# Tuning a nanobody against a bacterial copper-binding protein

The starting design is a 126-residue nanobody that sits against the strands and loops of a copper-binding protein from Gammaproteobacteria.

Target: KPGTVHTVATAQAVGVITAIDTKENILTLDHEAIPAIKWPAMTMGFKVADPALLNGLTVGEKVDFELKIEGESQIIVAVKKSS

Starting nanobody: DVQLVESGGGLVQAGGSLRLSCAASGFTFSSYNMYWGRQAPGKGREWVSGISYDGRLLAYASSVKGRFTISRDNAKNTLYLQMNNLKPEDTALYYCVKYTLLVDEDTGAIIPIEYWGQGTQVTVSS

In silico complex, binder last:
Amino acid sequence: KPGTVHTVATAQAVGVITAIDTKENILTLDHEAIPAIKWPAMTMGFKVADPALLNGLTVGEKVDFELKIEGESQIIVAVKKSS
Amino acid sequence: DVQLVESGGGLVQAGGSLRLSCAASGFTFSSYNMYWGRQAPGKGREWVSGISYDGRLLAYASSVKGRFTISRDNAKNTLYLQMNNLKPEDTALYYCVKYTLLVDEDTGAIIPIEYWGQGTQVTVSS
Repeated sequence: KPGTVHTVATAQAVGVITAIDTKENILTLDHEAIPAIKWPAMTMGFKVADPALLNGLTVGEKVDFELKIEGESQIIVAVKKSS
Repeated sequence: DVQLVESGGGLVQAGGSLRLSCAASGFTFSSYNMYWGRQAPGKGREWVSGISYDGRLLAYASSVKGRFTISRDNAKNTLYLQMNNLKPEDTALYYCVKYTLLVDEDTGAIIPIEYWGQGTQVTVSS
């Protein structure tokens, strides 16, 4: 709908990085359950909104991350090392 | 009407393989993420695996990763689950699931919407 202002929905999550794909900008995480959206603990890949978010990340790190929910897409918009 | 019809279940010995299929109708299959779930006797429903609408992003429960492979054929409106190295604890009714997150435009509230099929029985003998 042109001209309609939409509230951006986000969900907070925690996981351990299992793979980083810098060509496709995909971060694969073994993440803890996200009860607010009824997601169980899983290993799942997520597209990253800004490739710069991948800088300094390594496989095996525990991170806090934020998912933007847009229709059938869940996109990482923020990543922070948990420790 | 959303319709999800699972098939391919059966009785198999431990270590064996099965391939499940789900025929989807009543919606534009290629526009939605799809999932497999299961329910063992006397237990709650458990998520097993998921696949994005375009097939590029895959998800697995830790208990099945490395043994199960989810896939989809958007031209045939069909979801698949290849199950290898089956174990007795995989015994369950397996469901095809259409799962989506509805966002309330005014509040930003996230509302999970789930459609589950009738299920196909998988029984793994020792």

Numbering runs sequentially along each chain, with no antibody scheme. Structures and binding effects alike come from computer models, not measurements.

The nanobody's CDR1 meets the target's loop residue E72, with help from Y53 in CDR2 and T100 in CDR3. CDR2 and the nearby framework lie along the target strand carrying M42, T43 and M44. CDR3 covers the target's I37–W39 loop and reaches A9 and I69. Each mutant is built on the running best and compared with it, and every swap is in the nanobody.

## Y32D and Y99D

This pair is predicted to weaken binding. Y32 packs against the target's E72, while Y99 rests on the target's W39 and hydrogen bonds to its I37 backbone. With the aspartates, no reliable pose emerges. Lost ring packing or a negative charge near E72 could be responsible. The starting design stays.

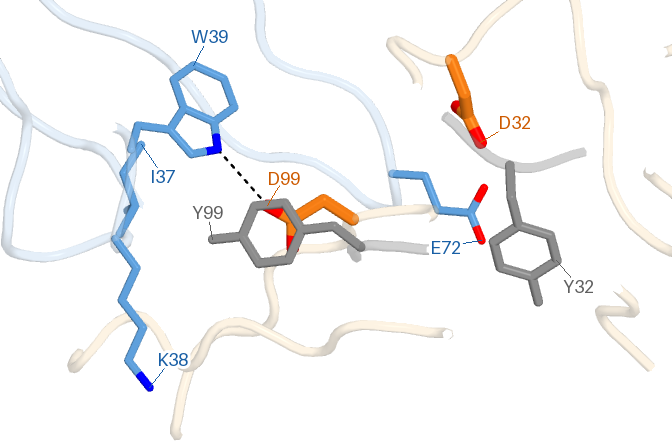
Y32D and Y99D beside target I37, K38, W39 and E72, with old side chains gray, new ones orange and target residues blue. Only one of the repeated predictions is pictured each time, with dashes for its possible hydrogen bonds; the description keeps to bonds found in a majority of the models.

## S31K and L58F

With these swaps, the modelled interaction gets stronger. Position 31 only grazes the target's E72, before and after. L58 brushes the target's T43–G45 stretch, whereas F58 makes a backbone-to-backbone hydrogen bond with G45, and neighboring A59 gains packing on the target's M42. CDR2 may be settling closer to the strand, though neither swap can be credited alone. Both enter the running best.

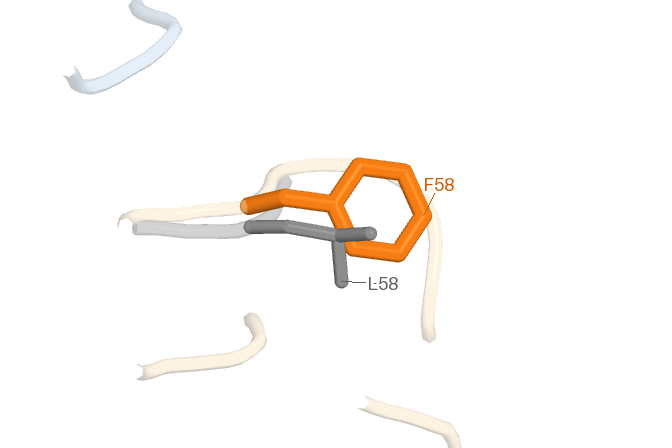
The L58F site, with no target residue near enough to draw.

## Y99F

This mutant is predicted to bind much worse. Phenylalanine keeps the ring that lies on the target's W39 but lacks the hydroxyl that bonds to its I37 backbone, and the model finds no convincing pose. That bond may help position CDR3 in this design. Y99 stays.

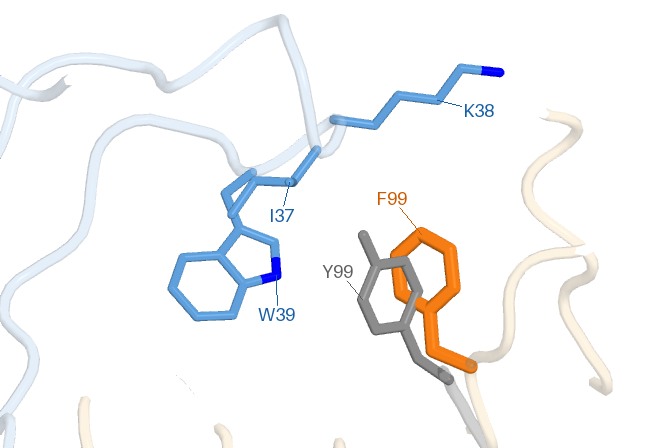
Y99F overlaid on the earlier design's pose, beside target I37, K38 and W39.

## N33R and A59L

Together these are far inferior by the score. N33 hydrogen bonds to both the side chain and backbone of the target's E72, and A59 fits against the target's M42 and M44. The mutant has no dependable pose. Both replacements are larger, so crowding at either site is plausible, and both are dropped.

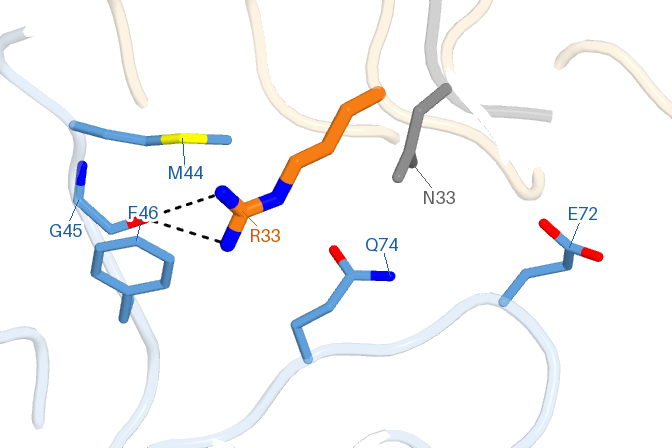
N33R near target M44, G45, F46, E72 and Q74.

## Y53H and Y99W

The modelled interaction gets weaker with this pair. Y53 packs on the target's E72, and Y99 on its W39. Histidine offers a smaller ring and tryptophan a bulkier one without the hydroxyl, but the pose is too uncertain to show which matters. The running best is unchanged.

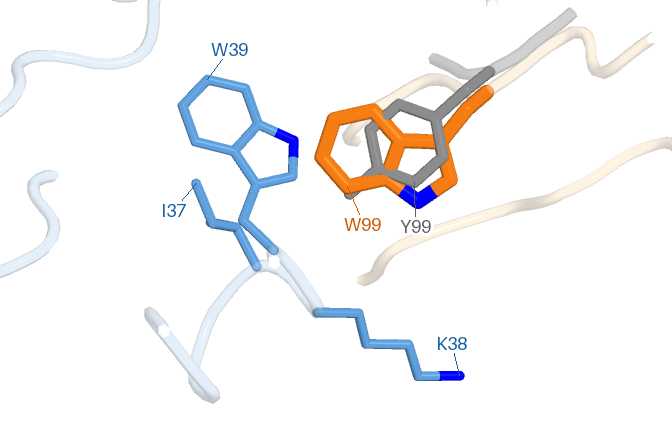
Y99W beside target I37, K38 and W39.

## Y99F and I113E

This combination is predicted to strengthen binding greatly. F99 gives up the hydrogen bond to the target's I37 and packs on its K38 and W39. Position 113 has no steady target contact as either residue.

Y99F alone fared badly on the same background, so I113E makes the difference here, although the contacts do not show how. It might influence the shape of CDR3. Both swaps carry forward.

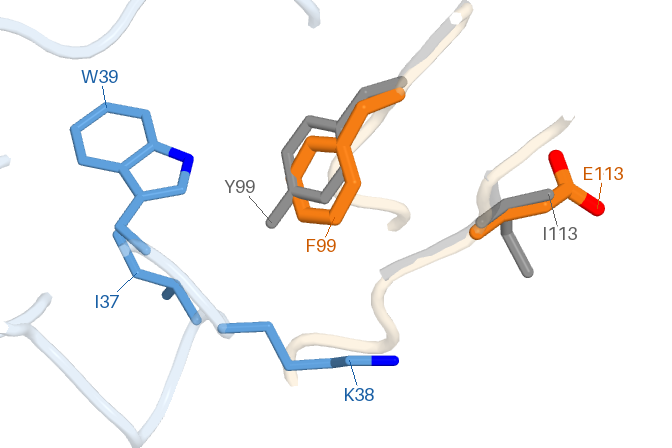
Y99F and I113E, with target I37, K38 and W39.

## Y32H and F99Y

These swaps are predicted to weaken binding. H32 still packs on the target's E72 and adds a hydrogen bond to it. Y99 recovers its bond to the target's I37 but loses the packing on K38. Extra hydrogen bonds need not pay off, since polar groups must shed water to form them. Neither swap is kept.

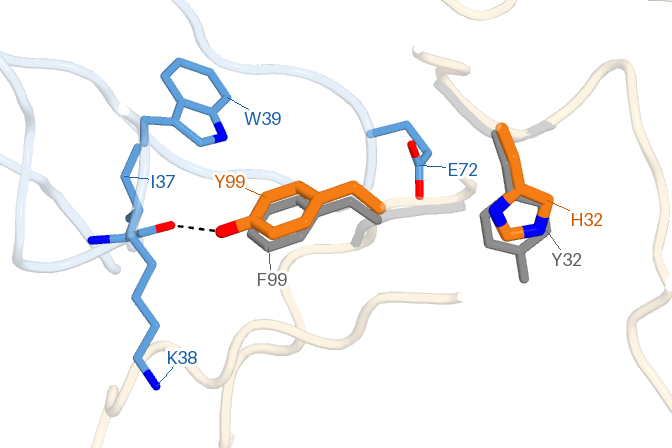
F99Y and Y32H beside target I37, K38, W39 and E72.

## T107A

The modelled interaction gets much weaker. T107 in CDR3 only skims the target's T7, and alanine skims H6 instead. Elsewhere, L101 gains contact with the target's W39 and I110 with its T10, while framework W47 loses its packing on the target's W39 and M42. Removing a hydroxyl and a methyl may shift the loop and, with it, the wider interface. T107 stays.

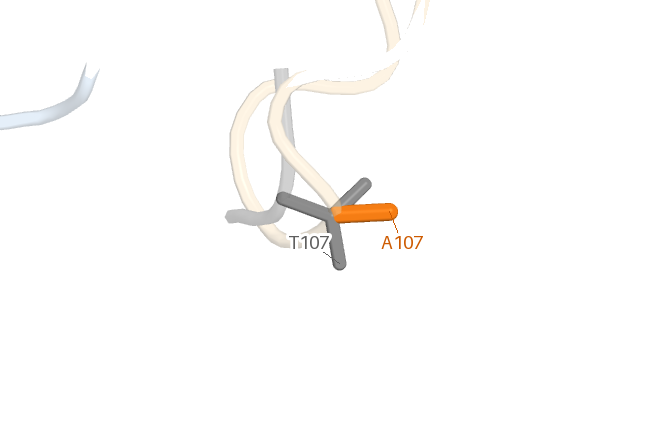
The T107A site, with no target residue within drawing range.

## L101D and E105Y

This pair is predicted to bind far worse. L101 packs on the target's I37 and I69, while E105 hardly reaches the target's H6. The mutant yields no trustworthy pose. A charge against two isoleucines is the likely problem, though E105Y could contribute. Both are discarded.

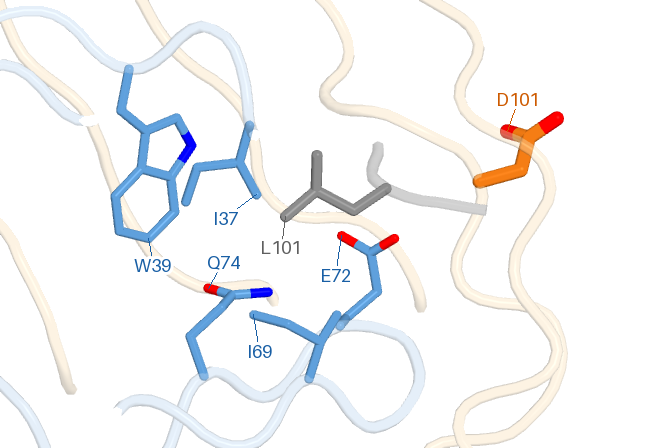
L101D overlaid on the earlier design's pose, among target I37, W39, I69, E72 and Q74.

## R56I

Isoleucine here is superior by the score. R56 in CDR2 forms a salt bridge with the target's E24 but also sits near the target's positively charged K47. I56 has neither interaction and only lightly touches the target's I26 and K47. Relief from repulsion may outweigh the lost bridge. The swap joins the running best.

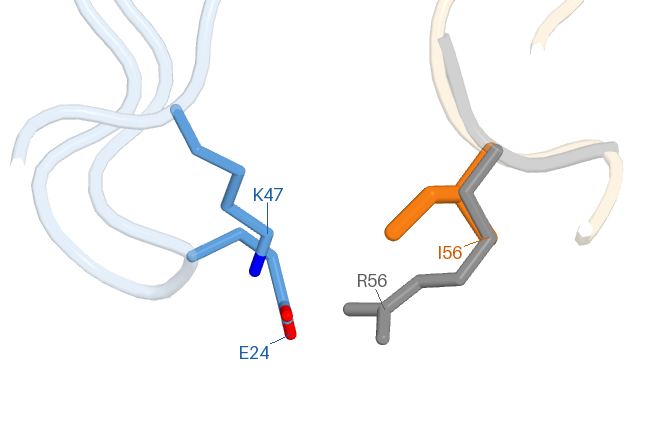
R56I beside target E24 and K47.

## T107S

Predicted binding is essentially unchanged. Threonine's faint contact with the target's T7 disappears, and serine makes no steady replacement. Since serine is tolerated and alanine was not, the hydroxyl may matter, perhaps for the loop's own structure. The running best keeps T107.

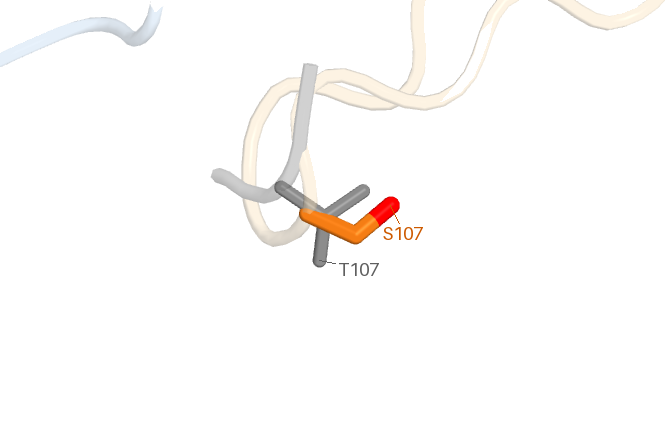
The T107S site, where no target residue is close enough to show.

## N33P

Proline is predicted to weaken binding sharply. N33 uses both its backbone and side chain to hydrogen bond with the target's E72. Proline has neither a backbone NH nor a polar side chain, and no reliable pose remains. This suggests that the bonds anchor CDR1, although proline could also distort the backbone. N33 stays.

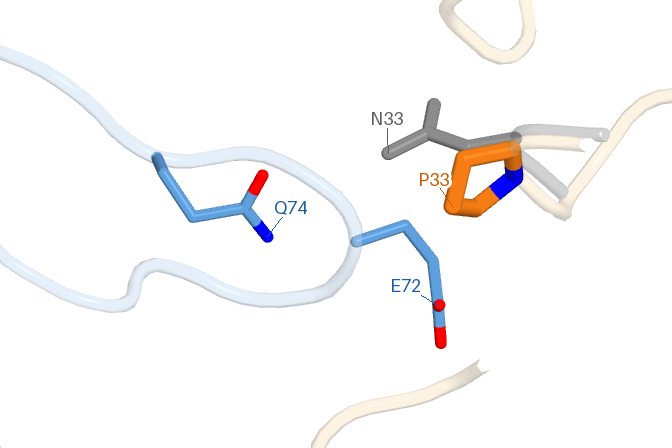
N33P beside target E72 and Q74.

## F58L and I111L

This mutant is far inferior by the score. Back at leucine, position 58 loses its backbone bond to the target's G45 and merely brushes T43–G45. Position 111 has no steady target contact either way. The result fits a role for F58 in seating CDR2, but I111L may share the blame. Neither is carried forward.

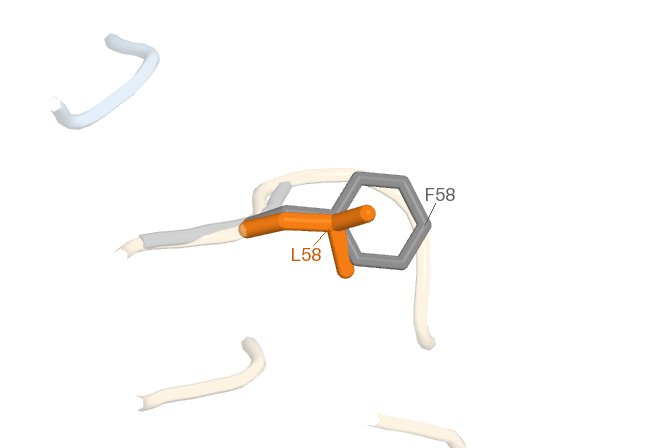
The F58L site, with no target residue close enough to appear.

## K31S and F99Y

Undoing these earlier swaps makes the modelled interaction weaker. Position 31 still only grazes the target's E72. Y99 again trades packing on the target's K38 for the bond to I37. Both returns to tyrosine fare worse, hinting that phenylalanine suits the E113 background, though each came with another swap. K31 and F99 remain.

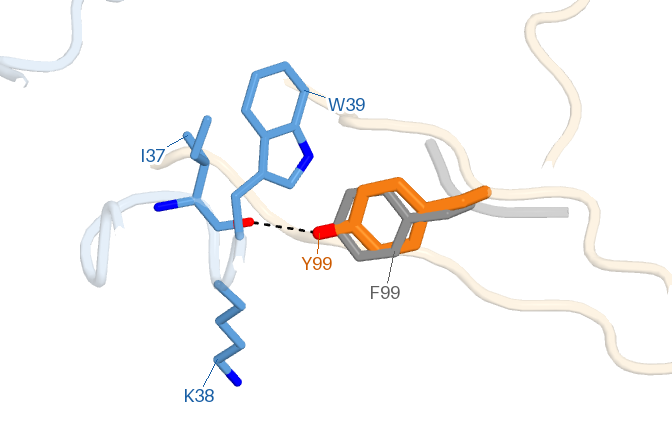
F99Y beside target I37, K38 and W39.

## A59S and T107E

This pair is predicted to bind much worse. S59 keeps alanine's packing on the target's M42 and M44, and E107 loses the faint touch on the target's T7. Those small changes do not explain so large a drop. A polar group against methionines or the missing hydroxyl at 107 might, and both swaps are dropped.

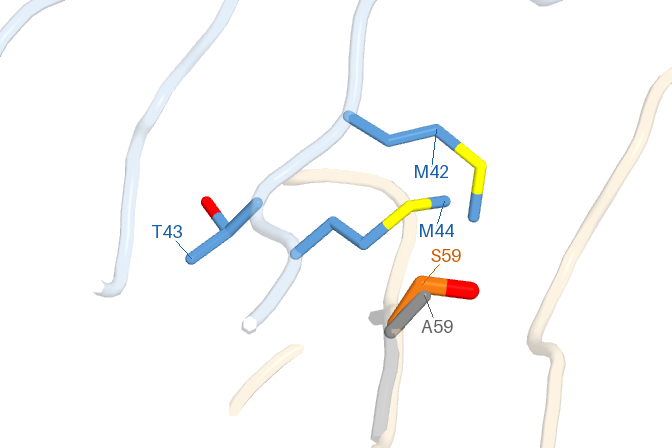
A59S against target M42, T43 and M44.

## Y32A and I110V

The modelled interaction weakens greatly. A32 scarcely reaches the target's E72, where tyrosine packed. I110 lies on the target's A9 and I37, whereas V110 meets I37 and I69. W47 also loses its packing on the target's W39 and M42, as it did with T107A, so the smaller side chains may let the nanobody shift. The running best stands.

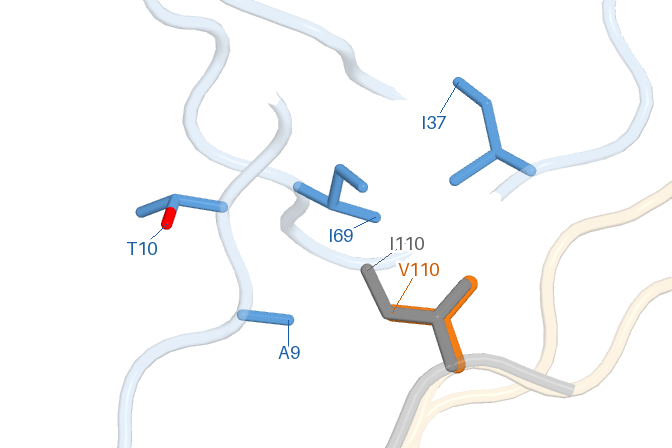
I110V among target A9, T10, I37 and I69.

## L101V

Valine is predicted to weaken binding substantially. L101 spans the target's I37, I69 and Q74, but V101 reaches only I37. New contacts from T100, V103 and E105, to the target's E72, T7 and V5 respectively, do not compensate. This patch appears to need leucine's reach as well as its nonpolar character. L101 stays.

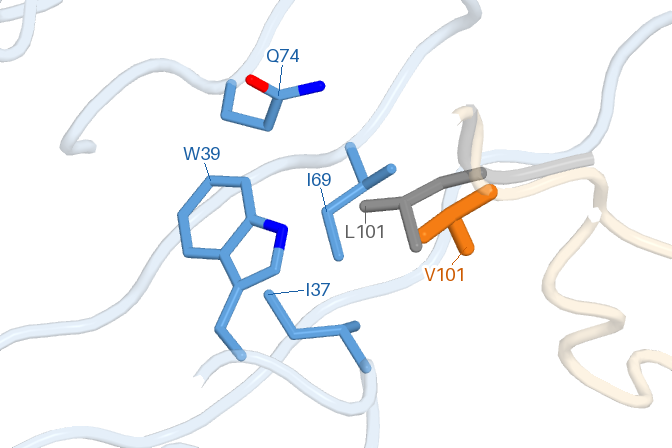
L101V among target I37, W39, I69 and Q74.

## The overall best

The best design carries S31K, R56I, L58F, Y99F and I113E. It is predicted to bind far better than the start, with a confidently modelled interface.

Final nanobody: DVQLVESGGGLVQAGGSLRLSCAASGFTFSKYNMYWGRQAPGKGREWVSGISYDGILFAYASSVKGRFTISRDNAKNTLYLQMNNLKPEDTALYYCVKFTLLVDEDTGAIIPEEYWGQGTQVTVSS

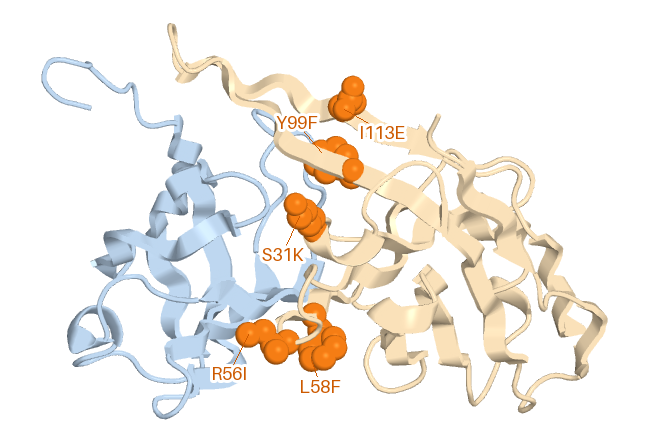
The final complex, with the target pale blue, the nanobody pale orange and the changed side chains as orange spheres.

## What this target wants

Around the target's E72, the predictions favor hydrogen bonding from N33, flanked by the rings of Y32 and Y53. Along the target's M42–G45 strand, they favor backbone bonds from F58 and Y60, a small nonpolar A59, and W47 packed on W39, P40 and M42. Near the target's K47, neutral isoleucine at 56 is preferred to arginine.

In CDR3, the predictions favor nonpolar side chains: L101, V103 and I110 over the target's A9, I37 and I69, and F99 on its K38 and W39, provided E113 comes with it. Position 107 does best with a small hydroxyl-bearing residue.

The clearest things to avoid are proline at 33, a shorter side chain at 101, alanine at 107 and Y99F on its own. Bulk at 33 or 59, a polar residue at 59, charge at 101 and trimming 32 or 110 also look unfavorable, though those were tried only in pairs.